# Fitting a nanobody to a mixed hydrophobic and charged surface

How can one binder cover exposed hydrophobic side chains while accommodating both positive and negative charges beside them? That was the problem posed by the target, a putative restriction endonuclease domain-containing protein from Sphingomonas. Its site combined a phenylalanine-bearing loop, a strand with hydrophobic residues between two glutamates, and a helix carrying arginines.

Target sequence: MGNEQALAIHREPVVHRITVEEFLALDEAGFFKDVGRVELIDGEIFEMAPLHVPHARTLMQLTIAVGLAADAVAEIEALTPVSARLDPHSLPEADIVLALKDDTDQDFVTAATVRLVVEVSASSLRHDLGRKLRLYARTGVPEYWVADVAGRRILCFHAPEDEAYTAQTEFAFGDTIAAVTIPDLVVDTARLS

Starting nanobody: QVQLVESGGGMVQPGGSLRLSCAASGFTFEDYRSSWVRRAPGKGPEWVSTIYDIEYFIYYADSVKGRFTISRDNAKNTLYLQMNSLKPEDTALYYCARGADDDDGDHKKIYWGQGTQVTVSS

Co-folded model of the target and the binder:
């Protein structure tokens, strides 16, 4: 927090630490008109790159695999894509989310309902393993998977503590992956091979 | 480094005019959409206007349509907001904002200036 915190304080009264409510109000007013996907992380607004074919292919095949696996777990639903209200200043948009069923009128999933987040990373790997990983861990998302398209691997994180996950495993595309935190969730990624 | 520096604010009577400028540096200005956003005392950010880099797409908030004109000069790396027929409710700190780069790879965040104050009062 040292000197960097002092610099952040010096930047008042600039637009800083935008709330979810302010982000949604900007969106409703037209600030993001004709912009693709946007997300809010720790009060900062990020615009996501257009989807390219390798990303889209991997996302589609992984969505099918995760969706099929979710059918075996009655209390869980798979959503793609969906924004998650994780804290007052963060509304990330995740590629695939497994969440508890039963809140049909909510606009977004919440920290209380999210059980697994899966991000498919082509050009966004540093963002997904950096800022987004820290956010998911800090807000208590039990399990986080990152499909590294270029590396053809899936990094699986669990046991969140502060801004990190204390446990990590790596799988290759094509492997069968049993979720650590969701009993009976077994994802066959053969479609990615 | 990306920098956005607003200027041209000041005090003006209702019905008056001001022209705001935003000097951009540290990036290829012409490749990005640019926006004005304002924050009135005690309120959250309010979008004012956006100008895109291609096809001259220009959008305004309903509250300023017909009174404000956004423009850009790519040779000077400068964004403008011409504000006419100013009202007391236009009193705010005005920020320019740059849209994200879709080819950045690392960070695709929106960047903001520090703002310039506009005060409309008699």
């Amino acid at each position: 927090m040292g000197n960097e915190q002092a610099l952040a304080i010096h930047r008042e009264p600039v637009v800083h630490r935008i709330t979810v409510e302010e982000f949604l109000a900007l969106d409703e007013a037209g600030f993001f008109k004709d912009v693709g996907r946007v997300e809010l992380i720790d009060g900062e607004i990020f615009e996501m790159a257009p989807l390219h074919v390798p990303h889209a292919r991997t996302l589609m095949q992984l969505t099918i695999a995760v969706g099929l696996a979710a059918d075996a777990v009655a209390e869980i639903e798979a959503l793609t894509p969906v924004s998650a209200r994780l804290d007052p200043h963060s509304l990330p948009e995740a590629d695939i989310v497994l969440a508890l069923k039963d809140d049909t009128d909510q606009d977004f999933v919440t920290a209380a309902t999210v059980r697994l987040v899966v991000e498919v990373s082509a050009s966004s790997l540093r963002h997904d393993l950096g800022r987004k990983l820290r956010l998911y861990a800090r807000t208590g998302v039990p399990e986080y998977w990152v499909a590294d398209v270029a590396g053809r691997r899936i990094l699986c994180f669990h046991a969140p503590e502060d801004e990190a996950y204390t446990a990590q495993t790596e799988f290759a595309f094509g492997d069968t992956i049993a979720a650590v935190t969701i009993p009976d969730l077994v994802v066959d990624t053969a479609r990615l091979s | 480094q990306v920098q956005l520096v607003e200027s041209g604010g000041g005090m003006v009577q209702p019905g008056g005019s001001l022209r705001l400028s935003c000097a951009a540096s540290g990036f290829t200005f012409e490749d990005y959409r640019s926006s004005w956003v304002r924050r009135a005392p005690g309120k959250g950010p309010e979008w004012v206007s956006t100008i895109y880099d291609i096809e001259y797409f220009i959008y305004y908030a309903d509250s300023v349509k017909g009174r404000f004109t956004i423009s850009r000069d790519n040779a000077k790396n400068t964004l403008y907001l011409q504000m006419n027929s100013l009202k007391p409710e236009d009193t705010a700190l005005y920020y320019c904002a740059r849209g994200a780069d879709d080819d950045d790879g690392d960070h695709k965040k929106i960047y903001w200036g520090q703002g310039t104050q506009v005060t409309v009062s008699s």

All structures, and every verdict on whether a mutation helped, hurt or left binding alone, came from computation rather than measurement. Residues are numbered sequentially along each chain, without an antibody numbering scheme, and all mutations belong to the binder.

In the starting model, binder Ser35, Val37, Trp47, Ile110 and Trp112 surrounded target Phe31. The binder's third hypervariable loop, CDR3, paired with the target strand through backbone hydrogen bonds.

## 1. His107Ile + Ile110Phe

His107Ile + Ile110Phe was predicted to boost binding and became the working design. Binder His107 had only grazed target Phe46 and Arg131, whereas isoleucine settled against target Phe46, Met48 and His127. Binder Phe110 kept the backbone hydrogen bond to target Ile45 and the contact with Phe31, trading target Glu47 for Phe32 and Val35. Binder Ala100 also let go of that glutamate. Fuller hydrophobic contact probably outweighed the losses, though neither mutation was tested alone.

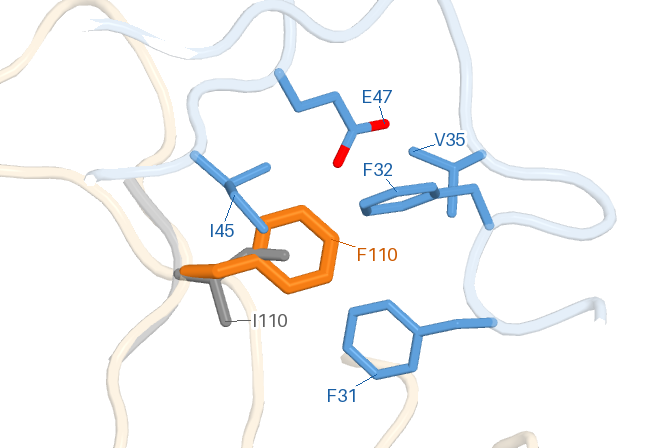
Ile110Phe, with the old side chain in gray, the new in orange, and target Phe31, Phe32, Val35, Ile45 and Glu47 in blue. Dashes in these pictures mark polar contacts in a single prediction; some don't hold up in repeat predictions, and the text doesn't count them.

## 2. Asp104Gly

Asp104Gly ranked about level with the working design and was not kept. The aspartate had touched target Arg126 and formed a salt bridge with Arg131, while glycine made no lasting contact. That bridge was apparently dispensable, or offset by binder Ile107 reaching target Ser124.

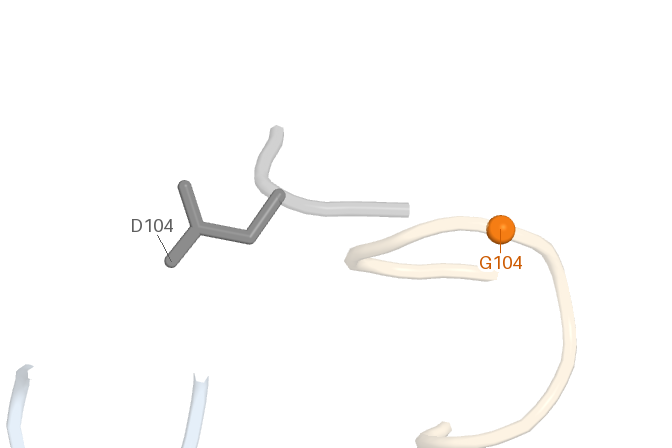
Asp104Gly, with the old binder overlaid on the new pose.

## 3. Ser35Thr + Ile107Leu

With Ser35Thr + Ile107Leu, the modelled interface deteriorated sharply. Binder Ser35 had rested against target Phe31, and binder Ile107 against target Phe46, Met48 and His127. The variant could not be placed reliably, so whether the added methyl or the shifted branch was responsible remained unknown.

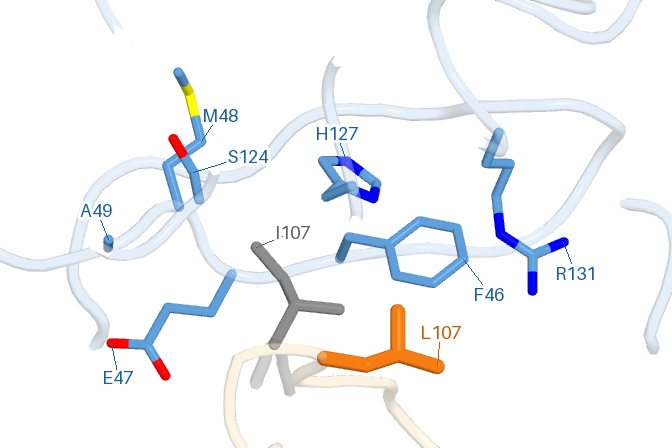
Ile107Leu near target Phe46, Met48 and His127.

## 4. Lys109Tyr

Lys109Tyr ranked far lower. Lysine had lain along target Glu44 and Phe46 and formed a salt bridge with the glutamate. No trustworthy complex emerged with tyrosine, but losing the charge pair was a plausible cause.

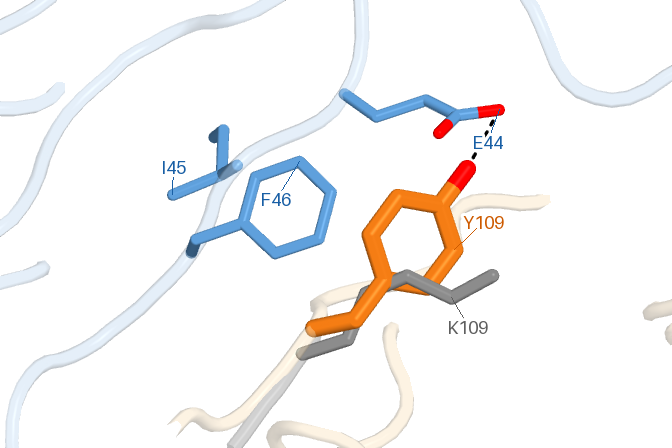
Lys109Tyr beside target Glu44, Ile45 and Phe46.

## 5. Arg33Val

Arg33Val was predicted to diminish binding greatly. This CDR1 arginine had leaned on target Val35, and its replacement left the binding mode uncertain. A short, branched side chain may have lacked the reach to cover that loop.

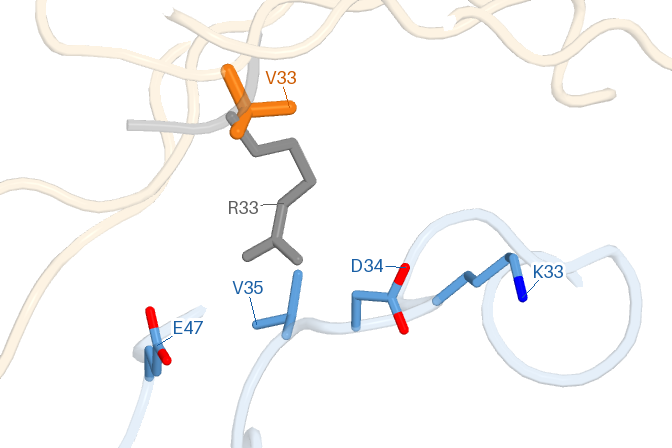
Arg33Val with target Lys33, Asp34, Val35 and Glu47.

## 6. Gly99Lys

The modelled interface improved with Gly99Lys, which was carried forward. Glycine, near the start of CDR3, had made no stable contact. Lysine extended to target Glu47 and formed a salt bridge. This isolated mutation suggested the value of giving an interfacial carboxylate an oppositely charged partner.

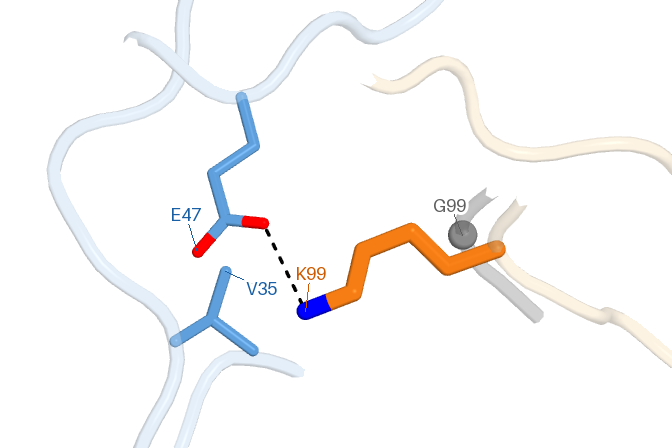
Gly99Lys near target Val35 and Glu47.

## 7. Tyr52Trp + Asp106Ser

Tyr52Trp + Asp106Ser left predicted binding essentially unchanged and was set aside. In CDR2, tryptophan met target Asp34 as tyrosine had, so the larger ring found no new partner. Binder Ser106 exchanged the aspartate's contact with target Ser123 for glancing approaches to Ser123, Arg126 and His127.

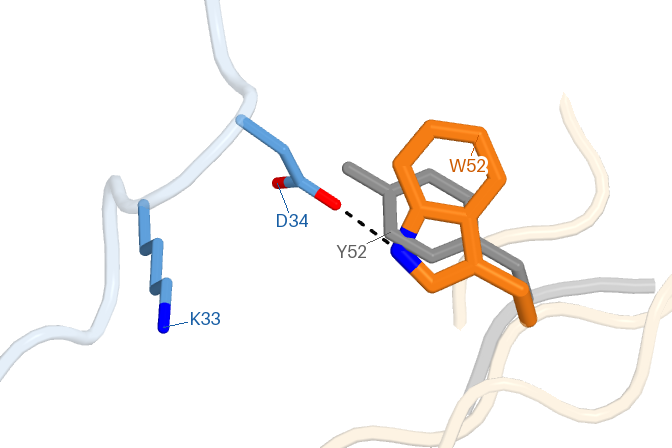
Tyr52Trp beside target Lys33 and Asp34.

## 8. Ile107Val + Lys109Tyr

The variant carrying Ile107Val + Lys109Tyr ranked much lower, and its position on the target was unresolved. Valine shortened a side chain that had touched target Phe46, Ser124 and His127, while tyrosine removed the charge facing target Glu44. Lys109Tyr had caused a large drop alone, so little could be learned about valine.

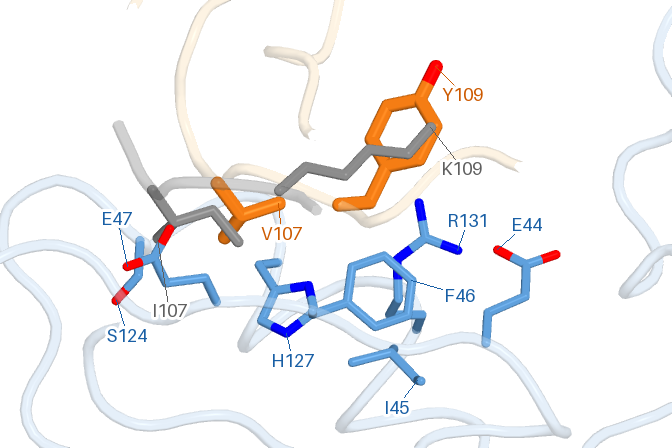
Ile107Val + Lys109Tyr with target Glu44, Phe46, Ser124 and His127.

## 9. Asp102Thr

Asp102Thr made no appreciable difference to the ranking, and the working design stood. A salt bridge to target Arg131 disappeared, and threonine found no steady partner. Neighbors may have compensated: binder Asp103 gained a backbone hydrogen bond to target Arg126, and binder Asp104 met target His127.

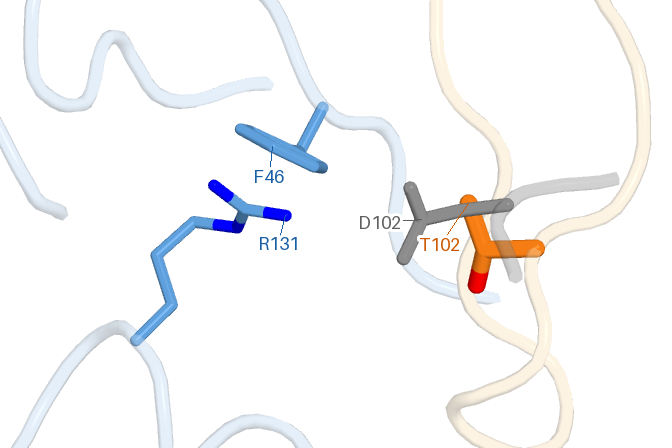
Asp102Thr near target Phe46 and Arg131.

## 10. Lys108Tyr

Predicted binding held steady with Lys108Tyr, which was not adopted. Both residues hydrogen-bonded to target Glu47 from backbone to backbone, and tyrosine also leaned against it. The main chain appeared to do the useful work here, which would explain why such different side chains fared alike.

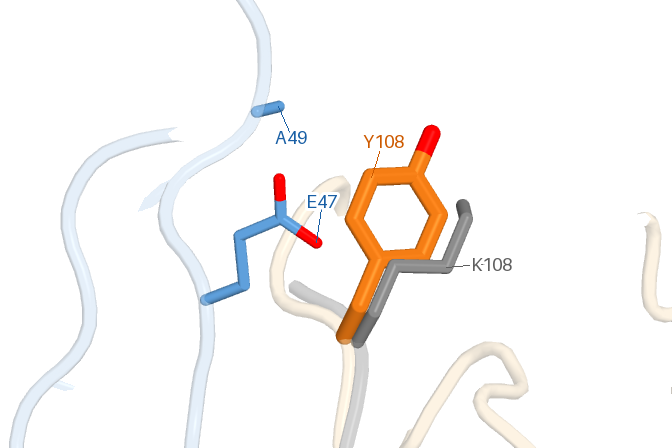
Lys108Tyr beside target Glu47 and Ala49.

## 11. Ile107Asn + Lys109Glu

Ile107Asn + Lys109Glu was expected to diminish binding severely. With no dependable structure, the explanation rested on earlier contacts. Asparagine would put a polar amide against target Phe46, and glutamate would turn attraction to target Glu44 into repulsion. Either could have contributed.

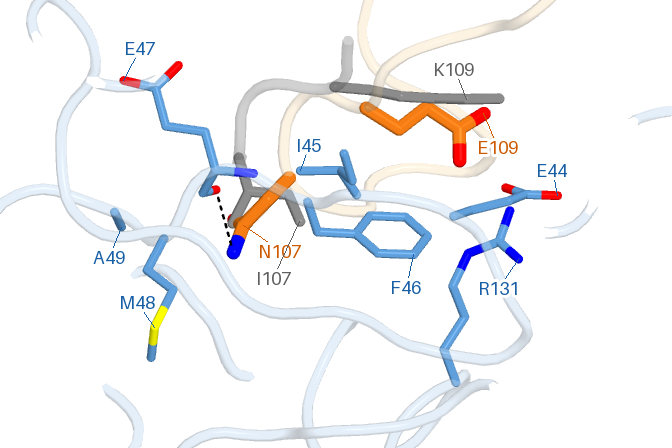
Ile107Asn + Lys109Glu with target Glu44, Phe46 and Met48.

## 12. Arg33Phe + Asp106Ser

Arg33Phe + Asp106Ser ranked higher, and both mutations entered the working design. Binder Arg33 had donated a hydrogen bond to the backbone of target Phe31. Phenylalanine instead nestled against that residue while still touching target Val35. Binder Ser106 only skimmed target Ser123, Ser124, Arg126 and His127. Elsewhere, binder Val37 reached target Leu26, and binder Ile107 reached target Glu47. A ring on the hydrophobic loop seemed the likelier source of the gain, but no variant isolated it.

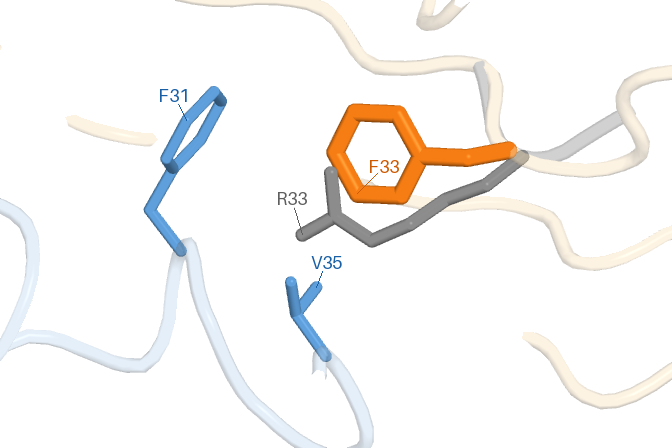
Arg33Phe near target Phe31 and Val35, with the old binder overlaid on the new pose.

## 13. Ser35Ile + Lys108Leu

Ser35Ile + Lys108Leu made the modelled interface deteriorate markedly, leaving no credible bound arrangement. Binder position 108, which bonded through its backbone to target Glu47, had earlier accepted tyrosine. Suspicion therefore fell on crowding between binder position 35 and target Phe31. That fitted variant 3 too, although both variants contained a second mutation.

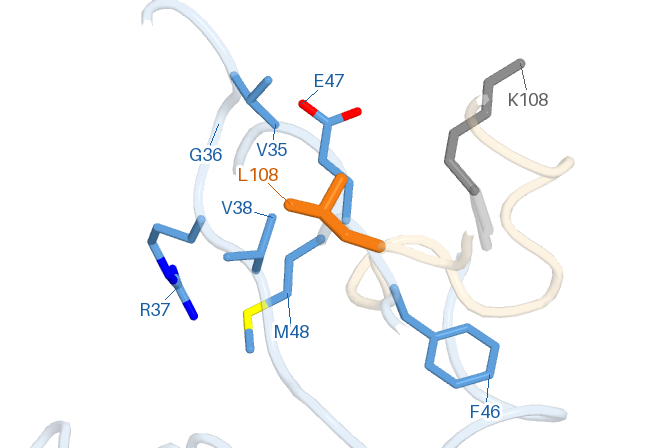
Lys108Leu near target Phe46, Glu47 and Met48, with the variant superimposed on the earlier design's pose.

## 14. Phe33Trp + Lys109Arg

Phe33Trp + Lys109Arg ranked alongside the working design without replacing it. Tryptophan covered target Phe31 and Val35 as phenylalanine had. Arginine preserved the salt bridge to target Glu44 and the contact with Phe46, though it approached the like charge of target Arg131. Conserving aromatic character and positive charge probably made the pair tolerable.

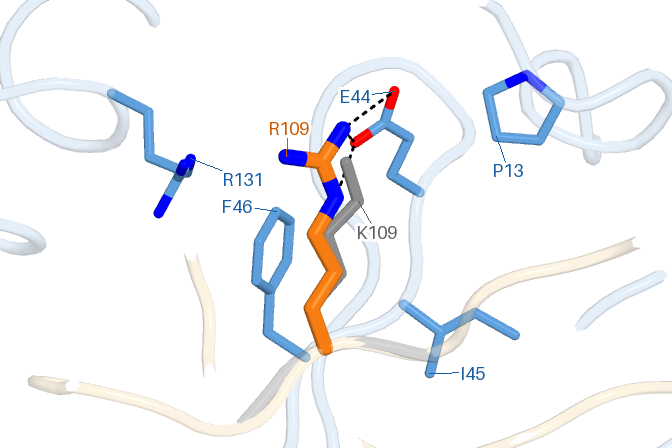
Lys109Arg with target Glu44, Phe46 and Arg131.

## 15. Lys109Gly + Phe110Pro

Lys109Gly + Phe110Pro was predicted to diminish binding drastically, and no reliable complex was obtained. Glycine removed the side chain paired with target Glu44. Proline removed the aromatic ring lying among target Phe31, Phe32, Val35 and Ile45. Lacking an amide hydrogen, it may also have disrupted backbone pairing with target Ile45.

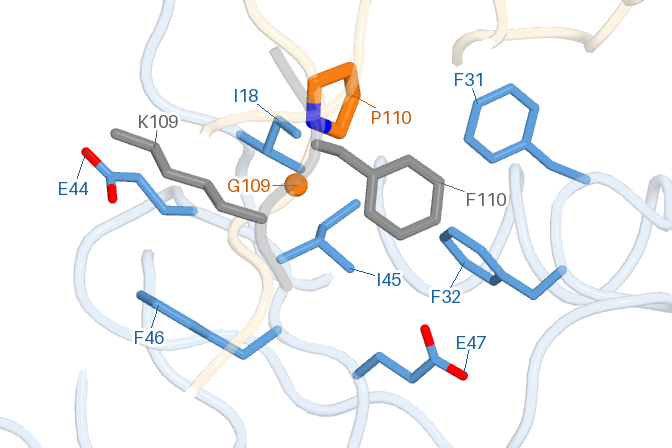
Lys109Gly + Phe110Pro near target Phe31, Phe32, Glu44 and Ile45.

## 16. Asp102Thr

Tried on the newer working design, Asp102Thr again ranked about the same and was left out. This time threonine touched target Phe46 as the bridge to target Arg131 was lost. Together with variants 2 and 9, this suggested that individual bridges to that arginine added little, perhaps because water competed for the charges.

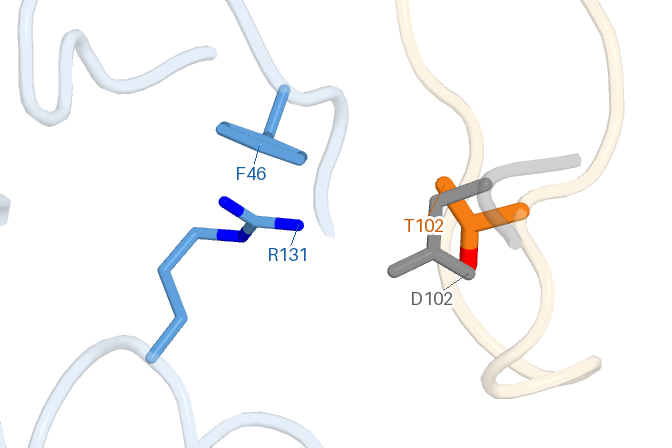
Asp102Thr beside target Phe46 and Arg131.

## 17. Ser106Arg + Phe110Val

With Ser106Arg + Phe110Val, the design ranked lower. Binder Arg106 merely brushed target Ala49 and Ser123. Binder Val110 retained both the contact and the backbone hydrogen bond with target Ile45, but no longer reached target Phe31, Phe32 or Val35. That lost hydrophobic coverage was the most evident explanation, although the arginine could not be cleared.

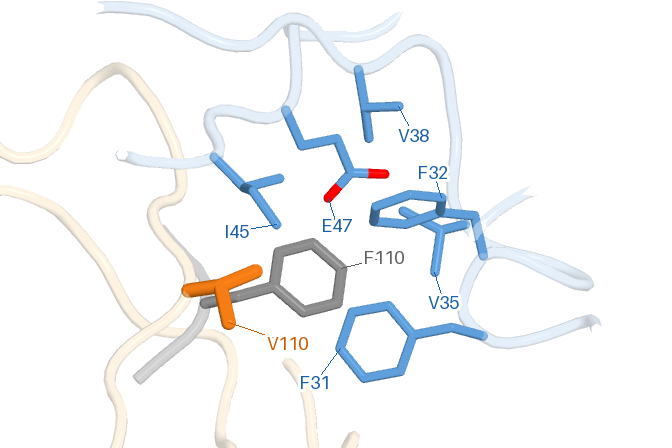
Phe110Val with target Phe31, Phe32, Val35 and Ile45.

## 18. Ser106Gln + Phe110Pro

Ser106Gln + Phe110Pro caused a steep deterioration in the modelled interface, and the binder's placement became doubtful. Binder Ser106 had made only marginal contacts, whereas binder Phe110 had engaged both the target's hydrophobic loop and its strand. Proline, also present in variant 15, was thus the stronger suspect.

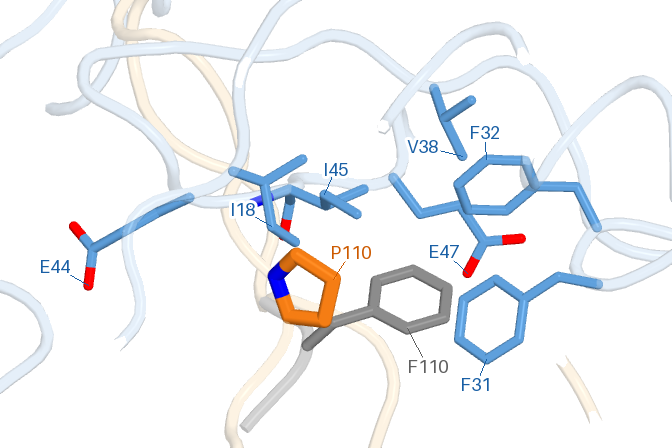
Phe110Pro near target Phe31, Phe32 and Ile45, with the variant superimposed on the earlier design's pose.

## The final design and what this target favored

The best design was variant 12, which carried Arg33Phe + Gly99Lys + Asp106Ser + His107Ile + Ile110Phe. It ranked far higher than the start, and its interface was predicted with confidence.

Final sequence: QVQLVESGGGMVQPGGSLRLSCAASGFTFEDYFSSWVRRAPGKGPEWVSTIYDIEYFIYYADSVKGRFTISRDNAKNTLYLQMNSLKPEDTALYYCARKADDDDGSIKKFYWGQGTQVTVSS

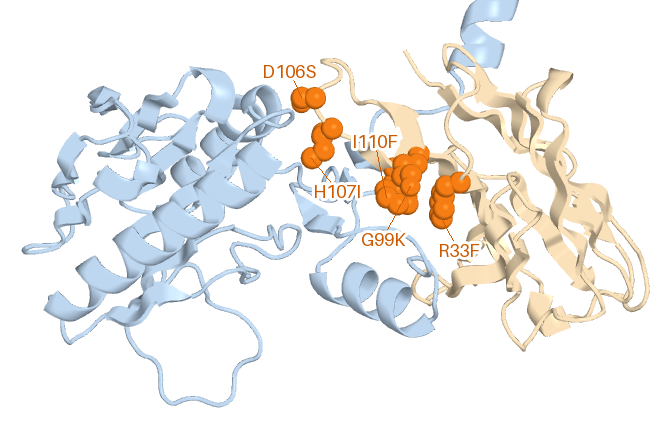
The final complex, with the target pale blue, the binder pale orange, and side chains that differ from the start as orange spheres.

The predictions favored a hydrophobic enclosure around target Phe31, built from aromatic rings at binder positions 33 and 110 and supported by framework Val37, Trp47 and Trp112. Along the strand, they favored backbone hydrogen bonds from binder positions 108 and 110, isoleucine at 107 against target Phe46, and positive side chains at 99 and 109 facing target Glu47 and Glu44, respectively.

The mutations tried at binder positions 52, 102 and 104 brought no predicted gain, nor did tyrosine at 108. The clearest changes to avoid were valine at 33 and loss of the positive charge at 109. Evidence from paired mutations also argued against valine or proline at 110, larger branched residues at 35, and departures from isoleucine at 107.